Student: The target is a bacterial DUF3461 family protein: MSDFPTLEELGVTSTEEVVRYSLSREAHLDVLKIHYKRRSGSLLAKSKKFHFRRGLNHSGEAKGEVNCTVQHVSPQLLLAIEELRSLMAERPIRKRAEIKKAIYEKLDNLDVVIDSKLQHLRQQLDDLD

The starting binder is a nanobody: QVQLQESGGGLVQAGSSLRLACAATGSISGLSIMGWYRQAPGKQRGMVAIISSRGSTLYADSVKGRFTISRDNAKNTVYLQMNSLKPEDTATYYCHAFIIYRDRPYLDSNNYWGQGTQVTVSS

Predicted complex (target, then binder):
């Protein structure tokens, strides 16, 4: 089972490439626009639009007498948005952890270089009378 | 072509639990999203919980942690377990099904609704 099954159904299979998303309304449609990373060396920004019609509600009360023109947001769009929110929330945490790890590795390397230089300088002092 | 039948509503005291069931009959092919919406008098119908045939779920903030949606794909039945009920949960609860078609956008004809079941929570 995929972590993002609704996005997969829409054709959004490379979720690691997604940078951000936006919602808008065009006439009678809800529009989801997904922006992808620009690959190194690419001159083109990449995005895709997905269009969703709103459904009509029909009450279970008396037929033909109920206001059944109340529209609701597409369930598929609602699920896609929730998956995108989860995807975006997880990414900063993972990216922070990766950046932290890289910084600690650089600090460890710097510590080794500093210690080596200090040892070398101390040895130079010891070699003088 | 798809018919939905709800059951399990009623009158209960605050803090009680109820379990709603919605059985779908007819042809459900491919992917589908089923769920529950509710409408209190004078208010617009709002989403309570939805679940896809692949198991993705979404809950309204007001019911998170108290309500659980589940689905039996073999029976085409969706369940809403409602725990720690509050008077604010009083509403008509409607079952909803949406059929997902890979080759076309969301259409009005893809939506199916039940007649609703009343849930009343007294203090």
């Amino acid at each position: 089972m995929s972590d993002f099954p609704t996005l997969e159904e829409l054709g959004v299979t490379s979720t690691e490439e997604v940078v951000r998303y936006s919602l808008s309304r065009e006439a009678h449609l809800d529009v989801l626009k997904i922006h992808y990373k620009r690959r190194s060396g690419s001159l083109l920004a990449k995005s895709k639009k997905f269009h969703f019609r709103r459904g009509l509600n029909h009450s279970g009360e008396a037929k033909g007498e109920v206001n059944c023109t109340v529209q609701h947001v597409s369930p598929q769009l609602l699920l896609a948005i929730e998956e995108l929110r989860s995807l975006m929330a997880e990414r900063p945490i993972r990216k922070r952890a990766e950046i932290k790890k890289a910084i600690y590795e650089k600090l460890d390397n710097l510590d080794v270089v500093i210690d080596s230089k200090l040892q070398h300088l101390r040895q130079q002092l010891d070699d003088l009378d | 072509q798809v018919q939905l039948q709800e059951s399990g509503g009623g009158l209960v005291q605050a803090g009680s639990s109820l379990r709603l069931a919605c059985a779908a009959t007819g042809s459900i092919s491919g992917l589908s999203i089923m769920g529950w919406y509710r409408q209190a008098p004078g208010k617009q119908r709002g989403m309570v919980a939805i679940i896809s045939s692949r198991g993705s779920t979404l809950y309204a903030d007001s019911v998170k942690g108290r309500f659980t949606i589940s689905r039996d794909n073999a029976k085409n039945t969706v369940y809403l377990q409602m725990n720690s009920l509050k008077p604010e949960d009083t509403a008509t609860y409607y079952c909803h099904a949406f059929i997902i078609y890979r080759d076309r956008p969301y259409l009005d004809s893809n939506n199916y609704w039940g007649q609703g079941t009343q849930v009343t929570v007294s203090s």

How does it sit?

Tutor: Every structure and outcome here is a computed prediction, with nothing measured. Numbering runs sequentially along each chain, without an antibody scheme.

The binder's I33, I50, L58, H96 and F98 cover a target helix bearing P75, L78 and L79. Binder R54 and R102 form salt bridges with target E9, while Y106 in CDR3 rests against target R53 and S74.

Student: Would S52V with L58A hurt the binder's grip?

Tutor: Yes, it is predicted to weaken binding. In CDR2, S52 grazes target L79, and L58 lies against target L78 and E82. Alanine may leave that patch uncovered, but the mutant has no reliable pose, and neither edit is isolated.

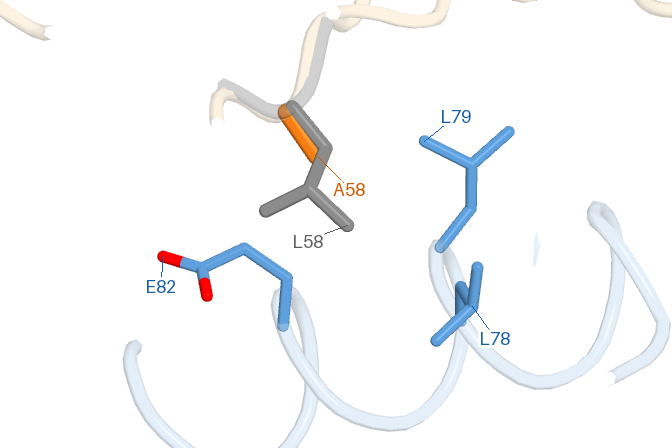
L58A overlaid on the earlier pose near target L78, L79 and E82, with the old side chain gray, the new orange and target residues blue. Here and below, any dashes link polar atoms that lie close in one sampled model; some don't hold up in repeat predictions, and the text doesn't count them.

Student: Would L31G with P105A be worth keeping?

Tutor: No, predicted binding declines. L31 in CDR1 touches target E9, while P105 in CDR3 has no stable partner. The mutant cannot be placed confidently; both edits might loosen their loops.

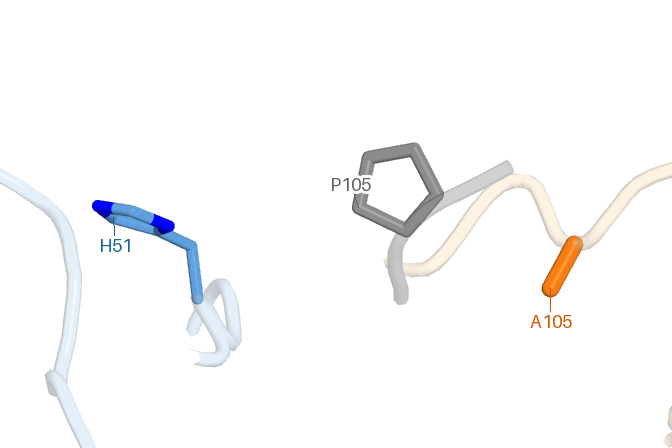
P105A overlaid on the earlier pose near target H51.

Student: What is expected of L107F with N110S?

Tutor: Likely improved binding, so this becomes the working design. Neither CDR3 position holds a steady contact before or after. Binder R102 loses its bridge to target E9, and D108 leaves target L56, so the contacts do not explain the gain.

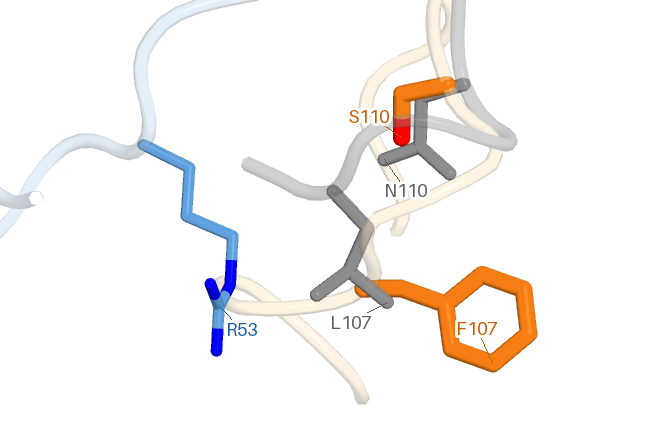
L107F and N110S near target R53.

Student: Is L31R with I100P favourable or unfavourable?

Tutor: Strongly favourable in the prediction, and both edits are kept. R31 only brushes target E9, and position 100 still grazes target Q76. Elsewhere, binder D103 gains a salt bridge to target R53, and F98 and Y106 reach target S74 and L29 respectively. Proline may shape CDR3 and arginine may suit the acidic surroundings, but their shares are unknown.

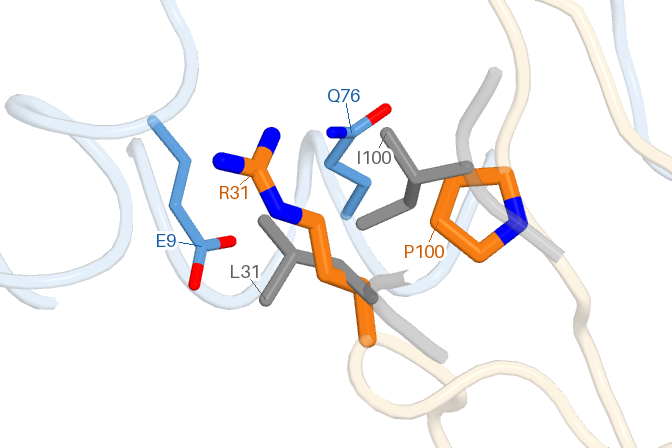
L31R and I100P near target E9 and Q76.

Student: Would R31E, L58E and N111G together hurt the grip?

Tutor: Yes, predicted binding weakens greatly, with no dependable pose. Glutamates would sit near target E9 and E82, inviting repulsion, while glycine removes the CDR3 side chain beside target G55.

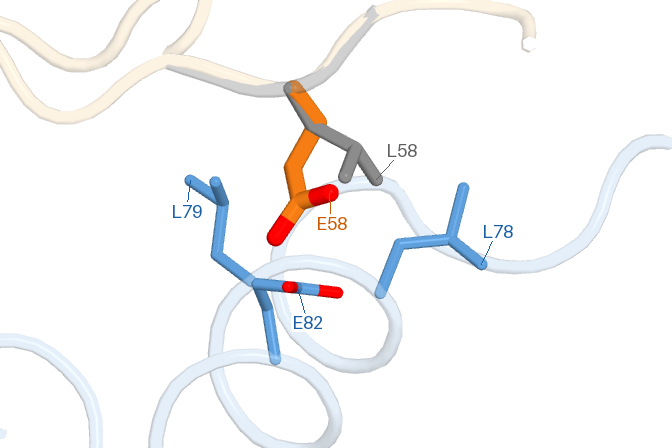
L58E overlaid on the earlier pose near target L78, L79 and E82.

Student: Would R54Y, S56P and Y112N be worth adopting?

Tutor: No, modelled binding declines sharply. Binder position 54 trades a salt bridge with target E8 for a hydrogen bond to E9. P56 settles against target P5, position 112 loses its slight touch on target H58, and the pose shifts. Proline might distort CDR2, though nothing isolates it.

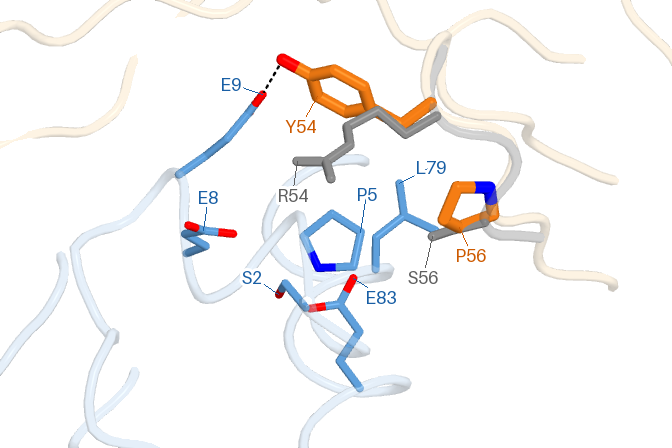
R54Y and S56P near target P5, E8, E9, L79 and E83.

Student: How should F98R with D103F compare with the working design?

Tutor: Binding is expected to be badly impaired, and no convincing pose emerges. F98 covers target S74, P75 and Q76, where burying a charge could be costly. Phenylalanine at 103 also cannot form the salt bridge to target R53.

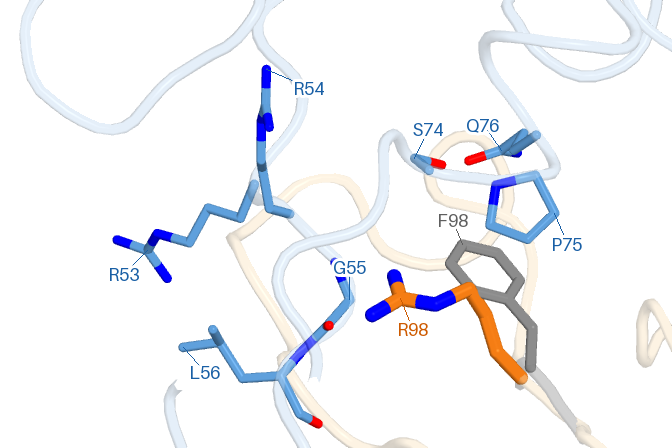
F98R overlaid on the earlier pose near target S74, P75 and Q76.

Student: Are S56T, T57W and F98Q together favourable or unfavourable?

Tutor: Favourable for predicted binding, and all three join the working design. Q98 keeps the contact with target P75 and adds hydrogen bonds to S74 and the Q76 backbone. T56 presses on target L79 and hydrogen-bonds to E83, both of which serine only skimmed. W57 stays peripheral. The pose shifts, bringing binder Y37 and H96 onto target L56, and binder R45 to target H72. The new hydrogen bonds plausibly help, but the credit belongs to the group.

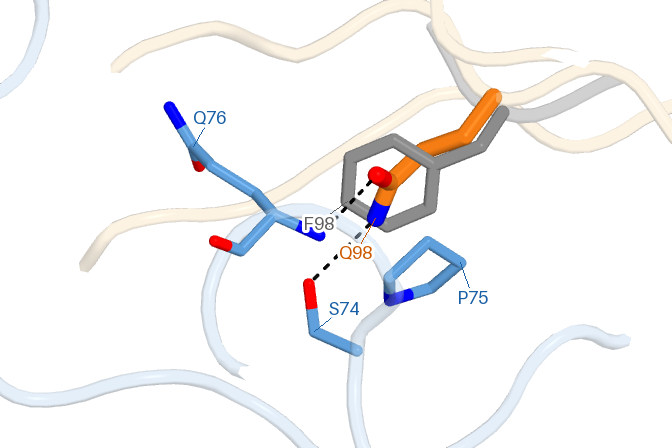
F98Q near target S74, P75 and Q76.

Student: Would I50L with D103S hurt the grip?

Tutor: No, binding is expected to hold steady, and the working design stays. L50 retains target P75 and L78 but misses L79. S103 gives up the bridge to target R53, suggesting it is dispensable.

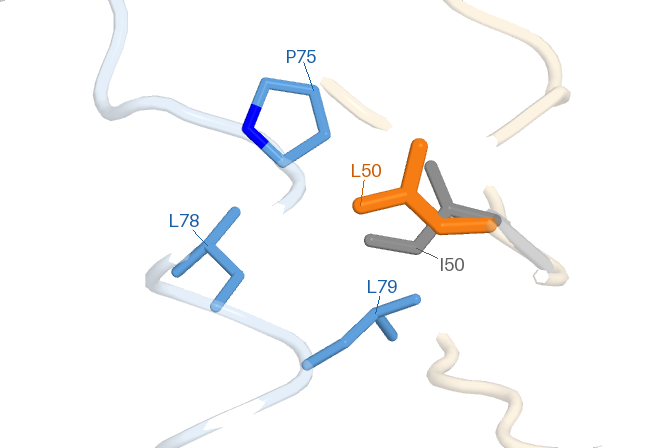
I50L near target P75, L78 and L79.

Student: Would T56H with Q98Y be worth keeping?

Tutor: No, predicted binding declines. H56 still hydrogen-bonds to target E83 but leaves L79 for P5. Y98 bonds to target S74 but no longer to the Q76 backbone. The binder's Y37, R45 and H96 contacts also go. Perhaps the larger rings fit this pose less well.

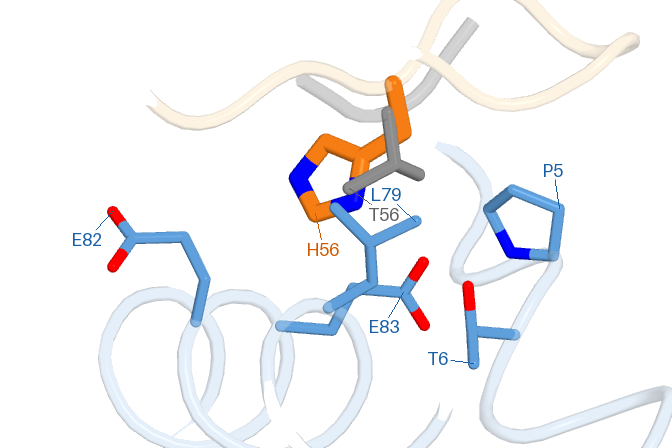
T56H near target P5, L79 and E83, with the old binder overlaid on the new pose.

Student: What is expected of R54Q with D103Q?

Tutor: Likely comparable binding, so neither edit is kept. Salt bridges to target E8, E9 and R53 vanish, although Q54 still touches target P5. Those bridges may matter little, or new contacts from binder Q44 and W113 may compensate.

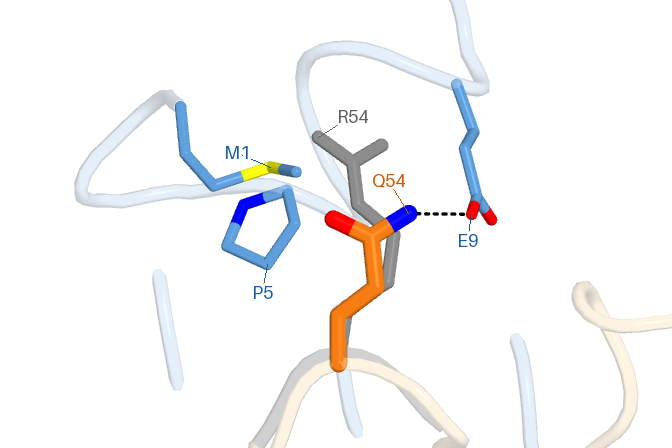
R54Q near target M1, P5 and E9, with the old binder overlaid on the new pose.

Student: Is P105Q with Y112A favourable or unfavourable?

Tutor: Neither; the prediction looks neutral, and the working design stands. Position 105 still grazes target H51, while A112 abandons target H58 and S59. The binder's Y37, R45 and H96 contacts disappear here too, so losing them need not be costly.

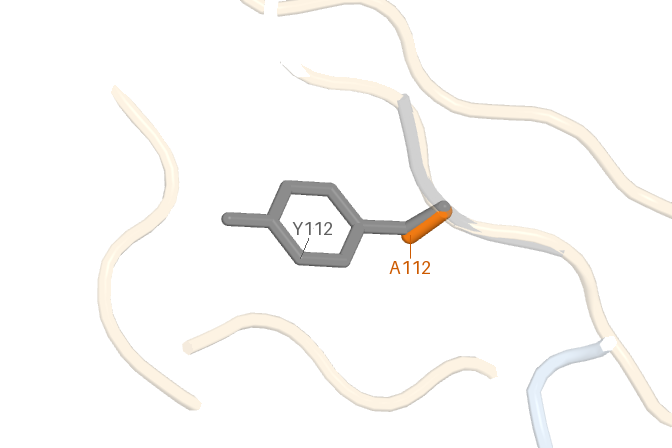
Y112A, with the old binder overlaid on the new pose and no target residue close enough to draw.

Student: Would N111Q with Y112T hurt the grip?

Tutor: Yes, it is predicted to weaken binding. N111 nestles against target L56 and makes backbone hydrogen bonds with S59; the longer glutamine bonds to target H72 instead. T112 loses its contacts too, but since alanine is tolerated there, position 111 is the likelier cause.

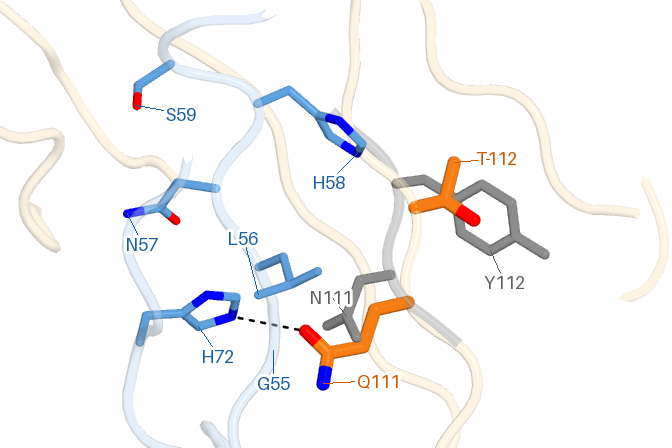
N111Q and Y112T near target L56, H58, S59 and H72.

Student: Would R54N with Y112R be worth adopting?

Tutor: No, computed binding falls steeply. N54 replaces the bridges to target E8 and E9 with a hydrogen bond to E9, R112 leaves target H58 and S59, and the binder shifts. Neutral mutants show similar losses, so these alone do not explain the drop.

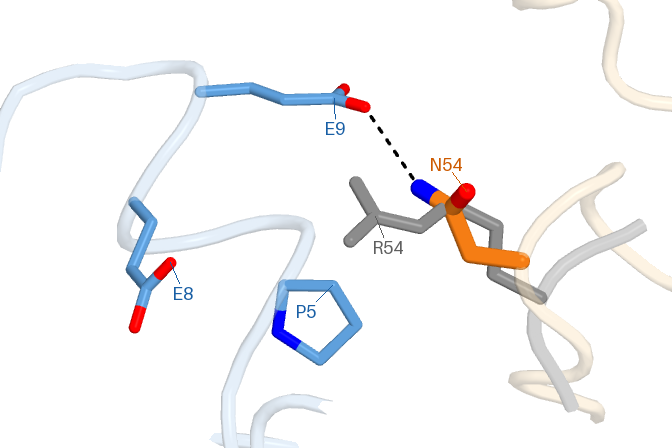
R54N near target P5, E8 and E9.

Student: How should I33V, W57D and N111D compare with the working design?

Tutor: Binding is expected to be greatly impaired. The smaller V33 loses target Q76, D57 puts a negative charge near target E82, and D111 swaps target L56 and S59 for H72. The pose moves, and any of these could contribute.

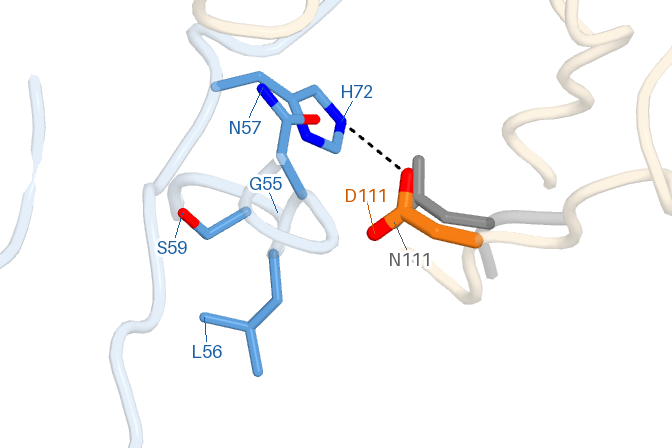
N111D near target L56, S59 and H72.

Student: Is I50E with Y106S favourable or unfavourable?

Tutor: Strongly unfavourable as modelled, with no trustworthy pose. Glutamate would bring charge into the hydrophobic patch of target P75, L78 and L79. Serine is probably too small to replace tyrosine across target L29, H51 and R53.

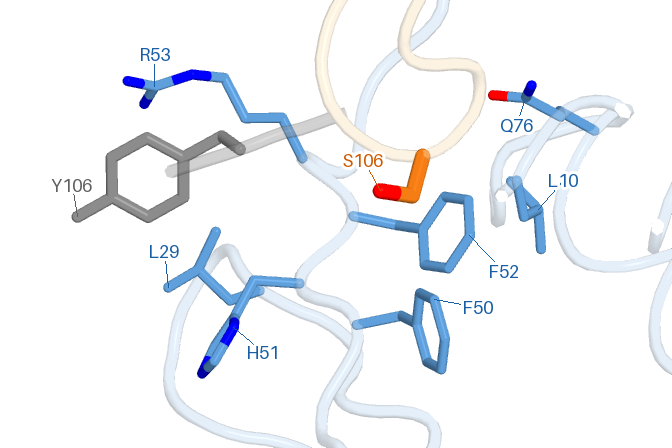
Y106S overlaid on the earlier pose near target L29, H51 and R53.

Student: Would D103N with N111V hurt the grip?

Tutor: Yes, predicted binding weakens severely, and the mutant's placement is uncertain. D103's bridge to target R53 seems expendable in other mutants, so suspicion falls on valine, whose branched side chain may disturb the backbone pairing with target S59.

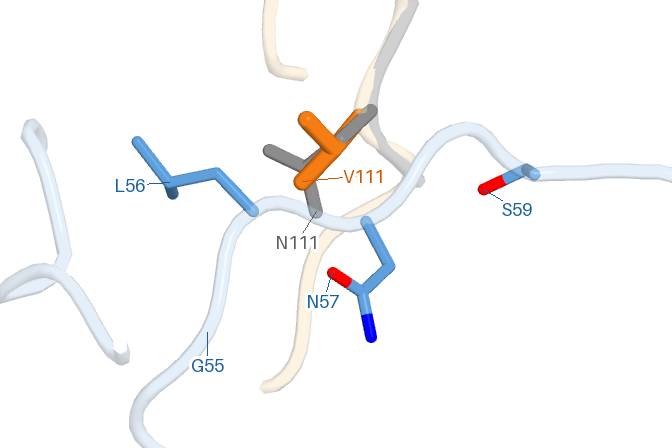
N111V overlaid on the earlier pose near target G55, L56, N57 and S59.

Student: Which design is best overall?

Tutor: The one carrying L31R, S56T, T57W, F98Q, I100P, L107F and N110S, with a confidently modelled interface and far better predicted binding than the start: QVQLQESGGGLVQAGSSLRLACAATGSISGRSIMGWYRQAPGKQRGMVAIISSRGTWLYADSVKGRFTISRDNAKNTVYLQMNSLKPEDTATYYCHAQIPYRDRPYFDSSNYWGQGTQVTVSS

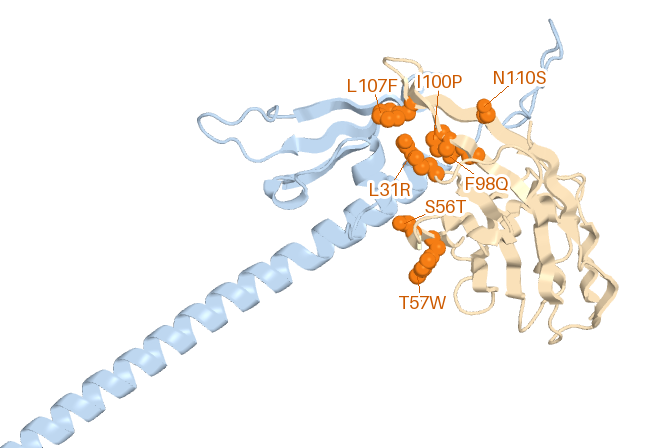
The final complex, with the target pale blue, the binder pale orange and side chains that differ from the start as orange spheres.

Student: What does this target want from a binder?

Tutor: The predictions favour hydrophobic side chains at binder 33, 50 and 58 over target P75, L78 and L79, flanked by T56 and Q98 as hydrogen-bonding partners. Along the target's strands they favour aromatics: Y106 covers target L29, H51 and R53, while F107, in the final pose, meets target L10, F50 and F52 and pairs its backbone with H51 and R53. Asparagine at binder 111 suits the target loop at L56 and S59, and every mutant replacing it fares worse.

They argue against acidic residues at binder 50, 57 or 58, arginine at 98, and shrinking 58 or 106, though each appears only alongside other edits. Binder 103 looks tolerant, while 54 and 112 accept changes only in some combinations.